User: This nanobody covers a patch of PRTRC system protein C from Burkholderiaceae, made up of a short strand, the loop after it and one face of a helix.

The target: MALEISLIKRVFMYHGTQFADPGPSLSIQQVQDVLSMAHPDIATAEIEQNEVRADGTVVYNVRRKVGQKG

The starting nanobody: QVQLVESGGGLVQAGGSLRLSCAASGSIGDIPVMGWYRQAPGKQRELVAAINSNGRKLYGDFVKGRFTISRGNAKNTVYLQMNSLSVEDTAVYYCAAFASGKSGVLKRYWGQGTQVTVSS

The two are predicted to dock like this:
């Protein structure tokens, strides 16, 4: 029996590094909020679905917005 | 390797209060974020509260000001003060830690959980 068979597994890629999903029931905004607590730059990043792996895992890219300066 | 041990759960009447505690141990590097999640039977594990090393806090919408997260002096301990509890708060409460490795990878660790049961 597969664990959590009703949920899509997600991973988040930031600067080439994989970050664990903060929680499977969290919205993308909630994920961004939690990850930004560890990495403040993520608060203003864009999170976009990149690919779906063969095992069903959805890969999201967390990308710092290009050209933005304070 | 991070190990998390929760305590403070139990049975409480509706309207009552409980204080949960969680201590992190093991091969601990920096732990930028700690928090609490809960899971009721047949439901998904959901965020209750999180706190970073600077004291910034985040709460799930259902908390509605009833719970307060805090972090101990050593930064490896987190607390959840739960007030105005209702039957809907009955769940296993899990401590979580988000720890950084040398490569910058952020890993999520779970505790074994502590049962909170609210009776009417």
């Amino acid at each position: 029996m597969a664990l959590e068979i009703s949920l899509i597994k997600r991973v988040f890629m930031y600067h080439g590094t994989q970050f664990a999903d903060p929680g499977p029931s969290l919205s993308i905004q909630q994920v961004q909020d939690v990850l930004s607590m560890a990495h403040p730059d993520i608060a203003t990043a864009e999170i976009e679905q990149n690919e779906v792996r063969a095992d069903g895992t959805v890969v999201y890219n967390v990308r710092r917005k290009v050209g933005q300066k304070g | 390797q991070v190990q998390l041990v929760e305590s403070g759960g139990g049975l409480v009447q509706a309207g009552g209060s409980l204080r949960l505690s969680c201590a992190a141990s093991g091969s601990i590097g920096d732990i930028p974020v700690m928090g609490w999640y809960r899971q009721a039977p047949g439901k998904q594990r959901e965020l209750v509260a999180a706190i970073n090393s600077n004291g910034r806090k985040l709460y799930g919408d259902f908390v509605k000001g009833r719970f307060t997260i805090s972090r101990g002096n050593a930064k490896n301990t987190v607390y959840l003060q739960m007030n105005s509890l209702s039957v809907e708060d009955t769940a296993v409460y899990y401590c979580a830690a988000f720890a950084s490795g040398k490569s910058g990878v952020l890993k999520r660790y779970w505790g074994q959980g502590t049962q909170v049961t609210v009776s009417s």

How do they meet?

Advisor: Every structure and outcome here comes from prediction, not from measurement. With each chain numbered sequentially, the binder's CDR1 and CDR2 cover the target helix from Asp33 to Ala38. CDR3 runs beside the target strand from Thr17 to Phe19, and framework residues meet the target loop around Pro22.

User: Does Pro32Trp/Val33Lys reduce the binder's affinity for the target?

Advisor: Yes, predicted affinity falls sharply. Both original CDR1 residues rest on target Ala38, and binder Val33 also meets target Met37. The mutant has no reliable pose, but a bulky ring and a charge may fit this nonpolar spot poorly.

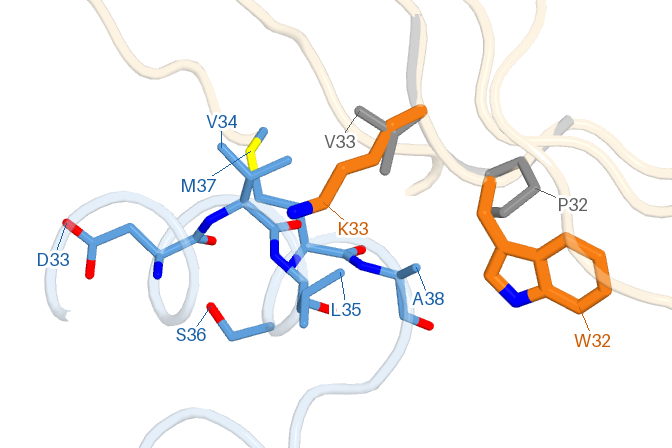
Pro32Trp/Val33Lys laid onto the earlier pose near target Met37 and Ala38, with old side chains gray, new ones orange and target residues blue. Here and below, any dashes link polar atoms that lie close in one sampled model; the text goes by what most predictions agree on, which may be fewer bonds.

User: How does Val33Gly/Ala50Leu change affinity?

Advisor: It is predicted to lower it greatly. Glycine removes the side chain that meets target Met37 and Ala38, while leucine adds bulk in CDR2 where alanine only grazes that methionine. Either could be responsible, and the new contacts are uncertain.

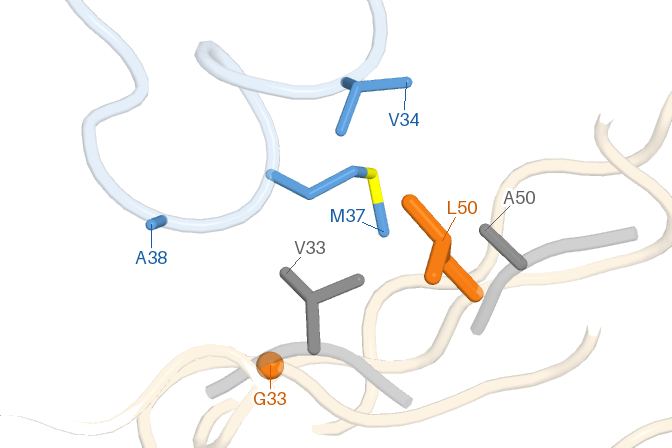
Val33Gly/Ala50Leu beside target Val34, Met37 and Ala38.

User: Could Gly104Thr/Leu106Ile give the binder a tighter hold?

Advisor: No, the modelled hold stays similar. Both new CDR3 residues form backbone hydrogen bonds with target Gln18. Isoleucine keeps leucine's contacts with target Phe19 and Ala20 but not Ala38, and binder Arg56 loses its bond to target Ser36. Gains and losses may cancel, and the start remains the working design.

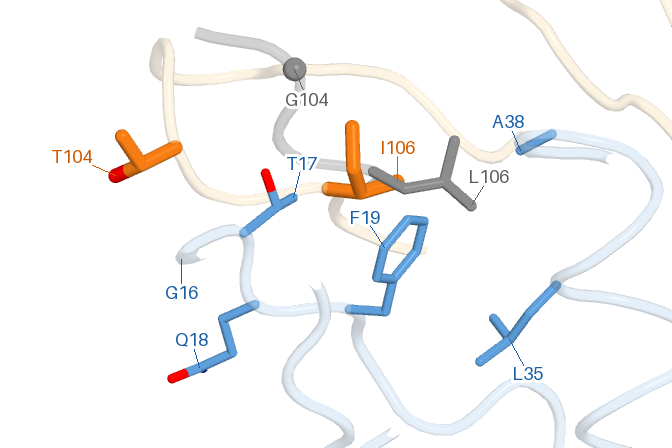
Gly104Thr/Leu106Ile near target Gln18, Phe19 and Ala38.

User: Does Arg56Met/Leu106Ile reduce affinity?

Advisor: Yes, computed affinity decreases. In CDR2, Arg56 hydrogen-bonds to target Ser36 and lies against Met37, and methionine lacks its polar tip. No dependable pose emerges. Since Leu106Ile is tolerated in the previous mutant, suspicion falls on Arg56Met, though neither is tested alone.

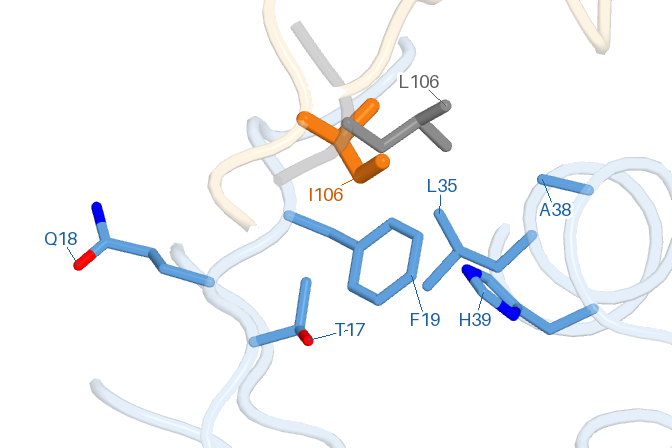
Leu106Ile near target Phe19, Leu35 and Ala38.

User: How does Pro32Gln/Leu58Phe change affinity?

Advisor: It is expected to raise it, and this becomes the working design. Glutamine keeps proline's contact with target Ala38. In CDR2, phenylalanine retains target Asp33 and Val34, trading Met37 for Leu26 and Gln30. Binder Asp61 gains a hydrogen bond to target Gln30, while binder Phe98 and Arg108 lose some packing. The ring's reach may help, but the glutamine could also contribute.

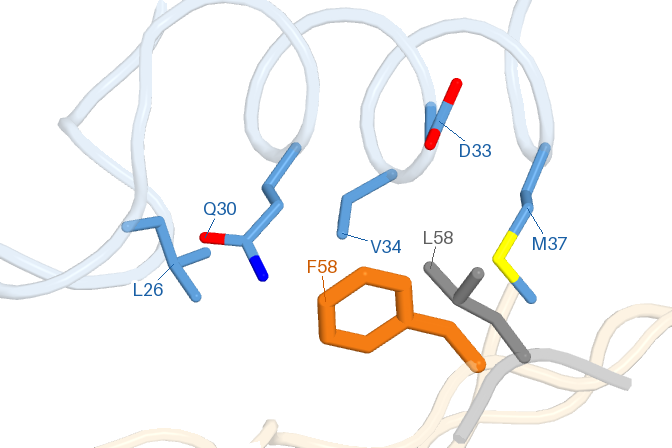
Leu58Phe among target Leu26, Gln30, Asp33, Val34 and Met37.

User: Could Gln32Met/Arg56Val tighten the hold?

Advisor: No, the predicted hold is far looser, with no trustworthy pose. Methionine replaces the glutamine on target Ala38. Short, nonpolar valine cannot reproduce arginine's hydrogen bond to target Ser36 and may cover Met37 less well, which again suggests that the arginine matters.

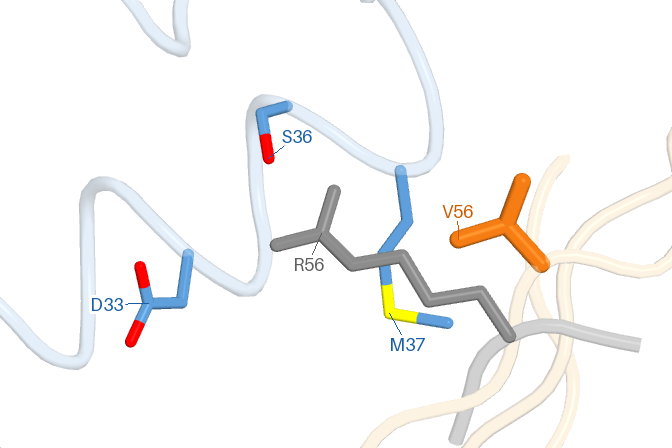
Arg56Val beside target Asp33, Ser36 and Met37.

User: Does Gln32Val/Ala50Met reduce affinity?

Advisor: Yes, modelled affinity drops. Valine only brushes target Ala38, where glutamine sits snugly. Methionine extends alanine's packing on target Met37 to Val34, binder Phe58 reaches target Met37, and binder Gln44 bonds to target Ser6. These added contacts leave the decline largely unexplained.

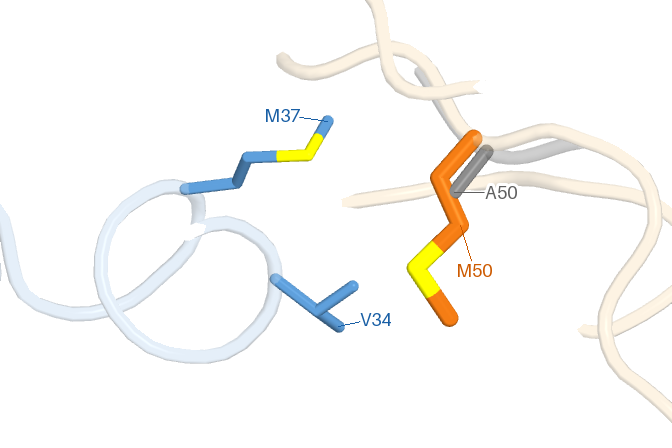
Ala50Met beside target Val34 and Met37.

User: How does Phe58Val/Arg108Tyr change affinity?

Advisor: It lowers predicted affinity steeply, and the binder cannot be placed with confidence. Valine is probably too short to span the ring's patch from target Leu26 to Val34. In CDR3, tyrosine replaces an arginine that hydrogen-bonds to the backbone of target Asp21, and its rigid ring may fit badly there.

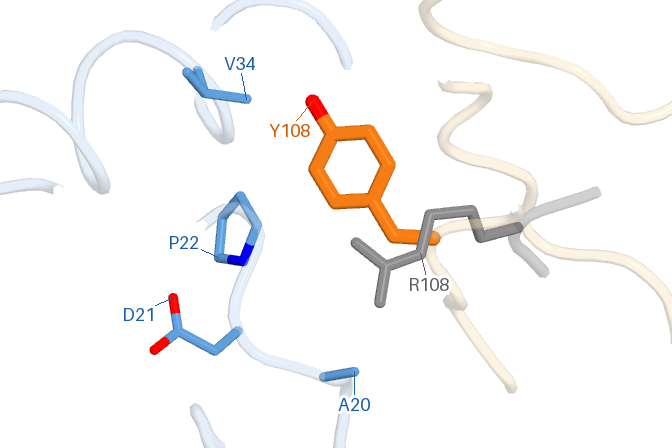
Arg108Tyr near target Ala20, Asp21 and Pro22.

User: Could Arg56Asn/Val105Pro give a tighter hold?

Advisor: No, a much looser hold is expected. Asparagine is polar but may lack arginine's reach to target Ser36 and Met37. Proline replaces a valine resting on target Thr17 and could distort the CDR3 backbone. Without a reliable pose, both explanations are tentative.

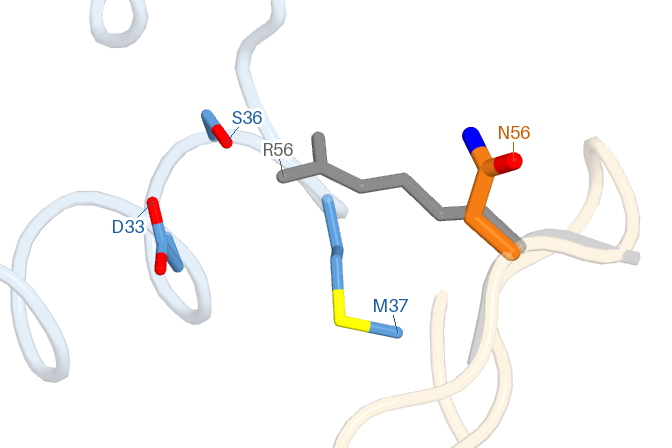
Arg56Asn laid onto the earlier pose beside target Asp33, Ser36 and Met37.

User: Does Lys57Leu/Leu106Thr reduce affinity?

Advisor: Yes, computed affinity falls a long way. Lys57 in CDR2 hardly meets target Met37, whereas binder Leu106 nestles against target Phe19, Ala38 and His39. The mutant's contacts are unresolved, but the smaller, more polar threonine plausibly fills that site poorly.

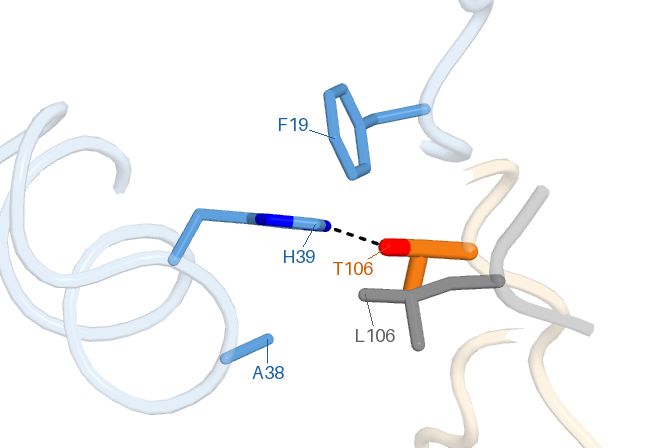
Leu106Thr beside target Phe19, Ala38 and His39.

User: How does Ile51Leu/Phe58Trp change affinity?

Advisor: It is predicted to lower it severely, leaving no convincing pose. Tryptophan may be too large for phenylalanine's place against target Leu26, Gln30, Asp33 and Val34. Binder Ile51 only skims target Met37, though replacing it could alter the shape of CDR2.

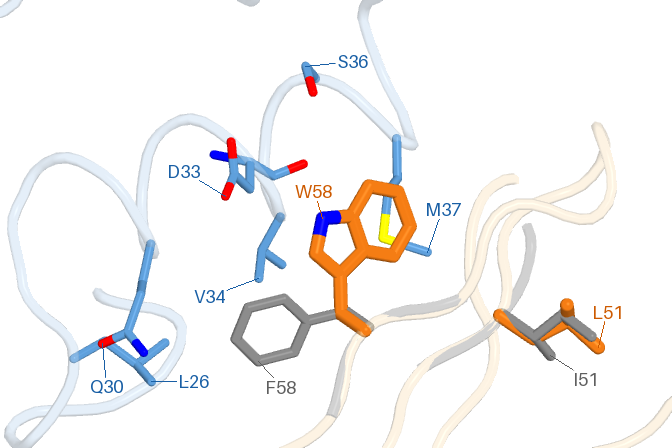
Ile51Leu/Phe58Trp laid onto the earlier pose near target Leu26, Gln30, Val34 and Met37.

User: Could Phe58Leu/Val105Ala tighten the hold?

Advisor: Yes, the modelled hold is tighter, and both substitutions enter the working design. Leucine gives up target Leu26 and Gln30 and returns to Met37. Alanine only grazes the target strand, where valine leans on Thr17. Binder Asp61 loses its bond to target Gln30, but binder Gln44 and Arg45 engage target Ser25, and binder Phe98 regains target Val34. The whole nanobody may sit better, though neither substitution can be credited alone.

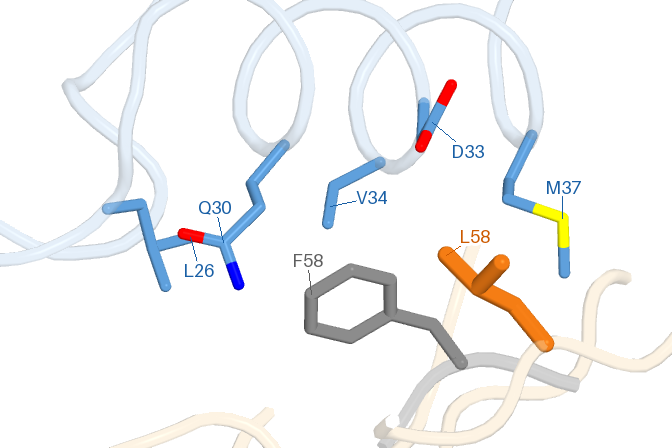
Phe58Leu among target Leu26, Gln30, Asp33, Val34 and Met37.

User: Does Ala105Leu/Lys107Trp reduce affinity?

Advisor: Yes, predicted affinity decreases sharply. Leucine lies more closely against target Thr17 and Gln18 than alanine does, and tryptophan, like lysine, scarcely reaches target Ala20. These CDR3 contacts do not account for the loss.

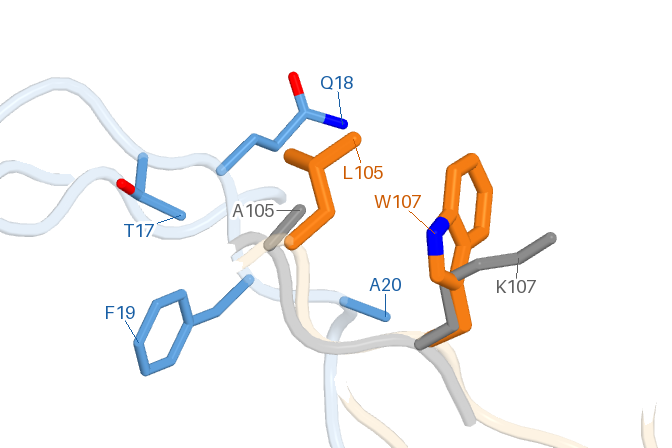
Ala105Leu/Lys107Trp along target Thr17 to Ala20.

User: How does Phe98Tyr/Leu106Asp change affinity?

Advisor: It is expected to lower it. In CDR3, tyrosine keeps target Pro22, exchanges Val34 for Leu35 and hydrogen-bonds to the Ala20 backbone. Aspartate keeps target Phe19 and Ala20 and bonds to His39, but loses Ala38 and the backbone bond to Gln18. Binder Ala50 gains packing against target Met37, while binder Tyr37 loses its own against target Pro22. The new hydrogen bonds may not repay the cost of burying polar groups.

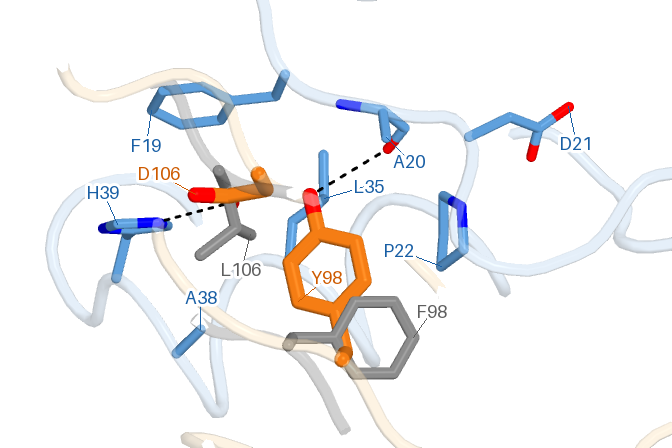
Phe98Tyr/Leu106Asp near target Phe19, Ala20, Pro22, Leu35 and His39.

User: Could Asn52His/Leu58Tyr give a tighter hold?

Advisor: No, the computed hold is far looser. In CDR2, Asn52 rests on target Met37 and hydrogen-bonds to its backbone, while binder Leu58 covers target Asp33, Val34 and Met37. Two larger polar rings may crowd the helix, although the pose is too uncertain to tell.

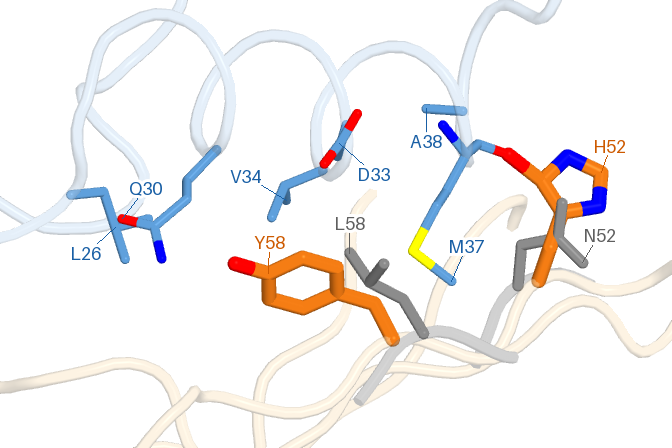
Asn52His/Leu58Tyr near target Asp33, Val34, Met37 and Ala38.

User: Does Ala105Asp/Arg108Ala reduce affinity?

Advisor: No, predicted affinity increases, making this the working design. Aspartate, like alanine, only brushes the target strand. Binder Ala108 gives up arginine's bond to target Asp21 and its packing on Pro22. Binder Gly104 gains a backbone hydrogen bond to target Thr17, while binder Arg45 loses its bond to target Ser25. CDR3 may settle better along the strand, but the contacts give no clear explanation.

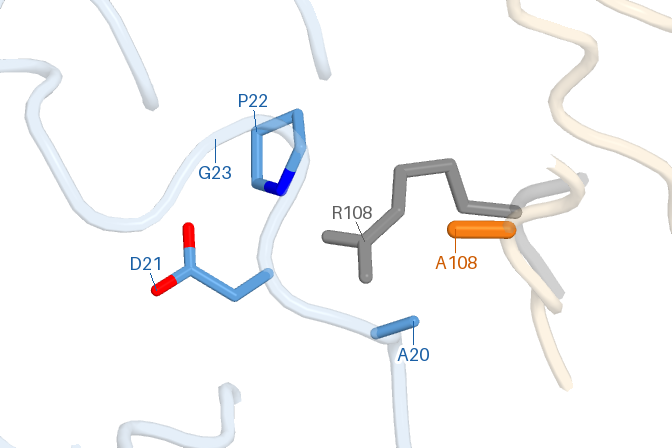
Arg108Ala beside target Ala20, Asp21, Pro22 and Gly23.

User: Which design ranks highest overall?

Advisor: The one carrying Pro32Gln/Val105Asp/Arg108Ala relative to the start. It is predicted to bind far better, with moderate confidence in its modelled interface.

Its sequence: QVQLVESGGGLVQAGGSLRLSCAASGSIGDIQVMGWYRQAPGKQRELVAAINSNGRKLYGDFVKGRFTISRGNAKNTVYLQMNSLSVEDTAVYYCAAFASGKSGDLKAYWGQGTQVTVSS

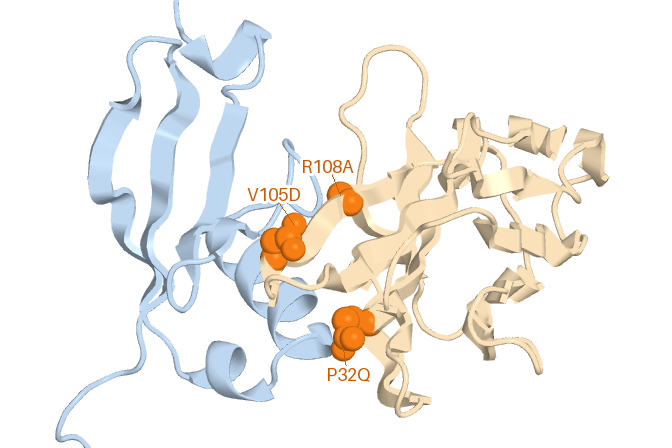
The whole final complex, with the target pale blue, the binder pale orange and side chains that differ from the start as orange spheres.

User: What does this target want from a binder?

Advisor: The predictions favor compact nonpolar side chains against the target helix, with binder Val33 and Leu58 around target Met37. Binder Asn52 supplies a hydrogen bond to the helix backbone, and the long Arg56 also covers that methionine. Phenylalanine is workable at binder position 58, whereas mutants carrying valine, tyrosine or tryptophan there fare badly.

At the target loop, they favor binder aromatics Tyr37, Phe98 and Trp110 around target Pro22. Along the strand, they favor backbone hydrogen bonds from CDR3 and a leucine-sized hydrophobic residue at binder position 106 against target Phe19. Binder positions 105 and 108 need little direct contact, and small residues suit them.

Because substitutions come in pairs, individual blame is uncertain. Still, the predictions argue against replacing binder Val33 or Arg56, enlarging its Ala50 or making its position 106 polar, and against assuming that extra contacts mean a better design.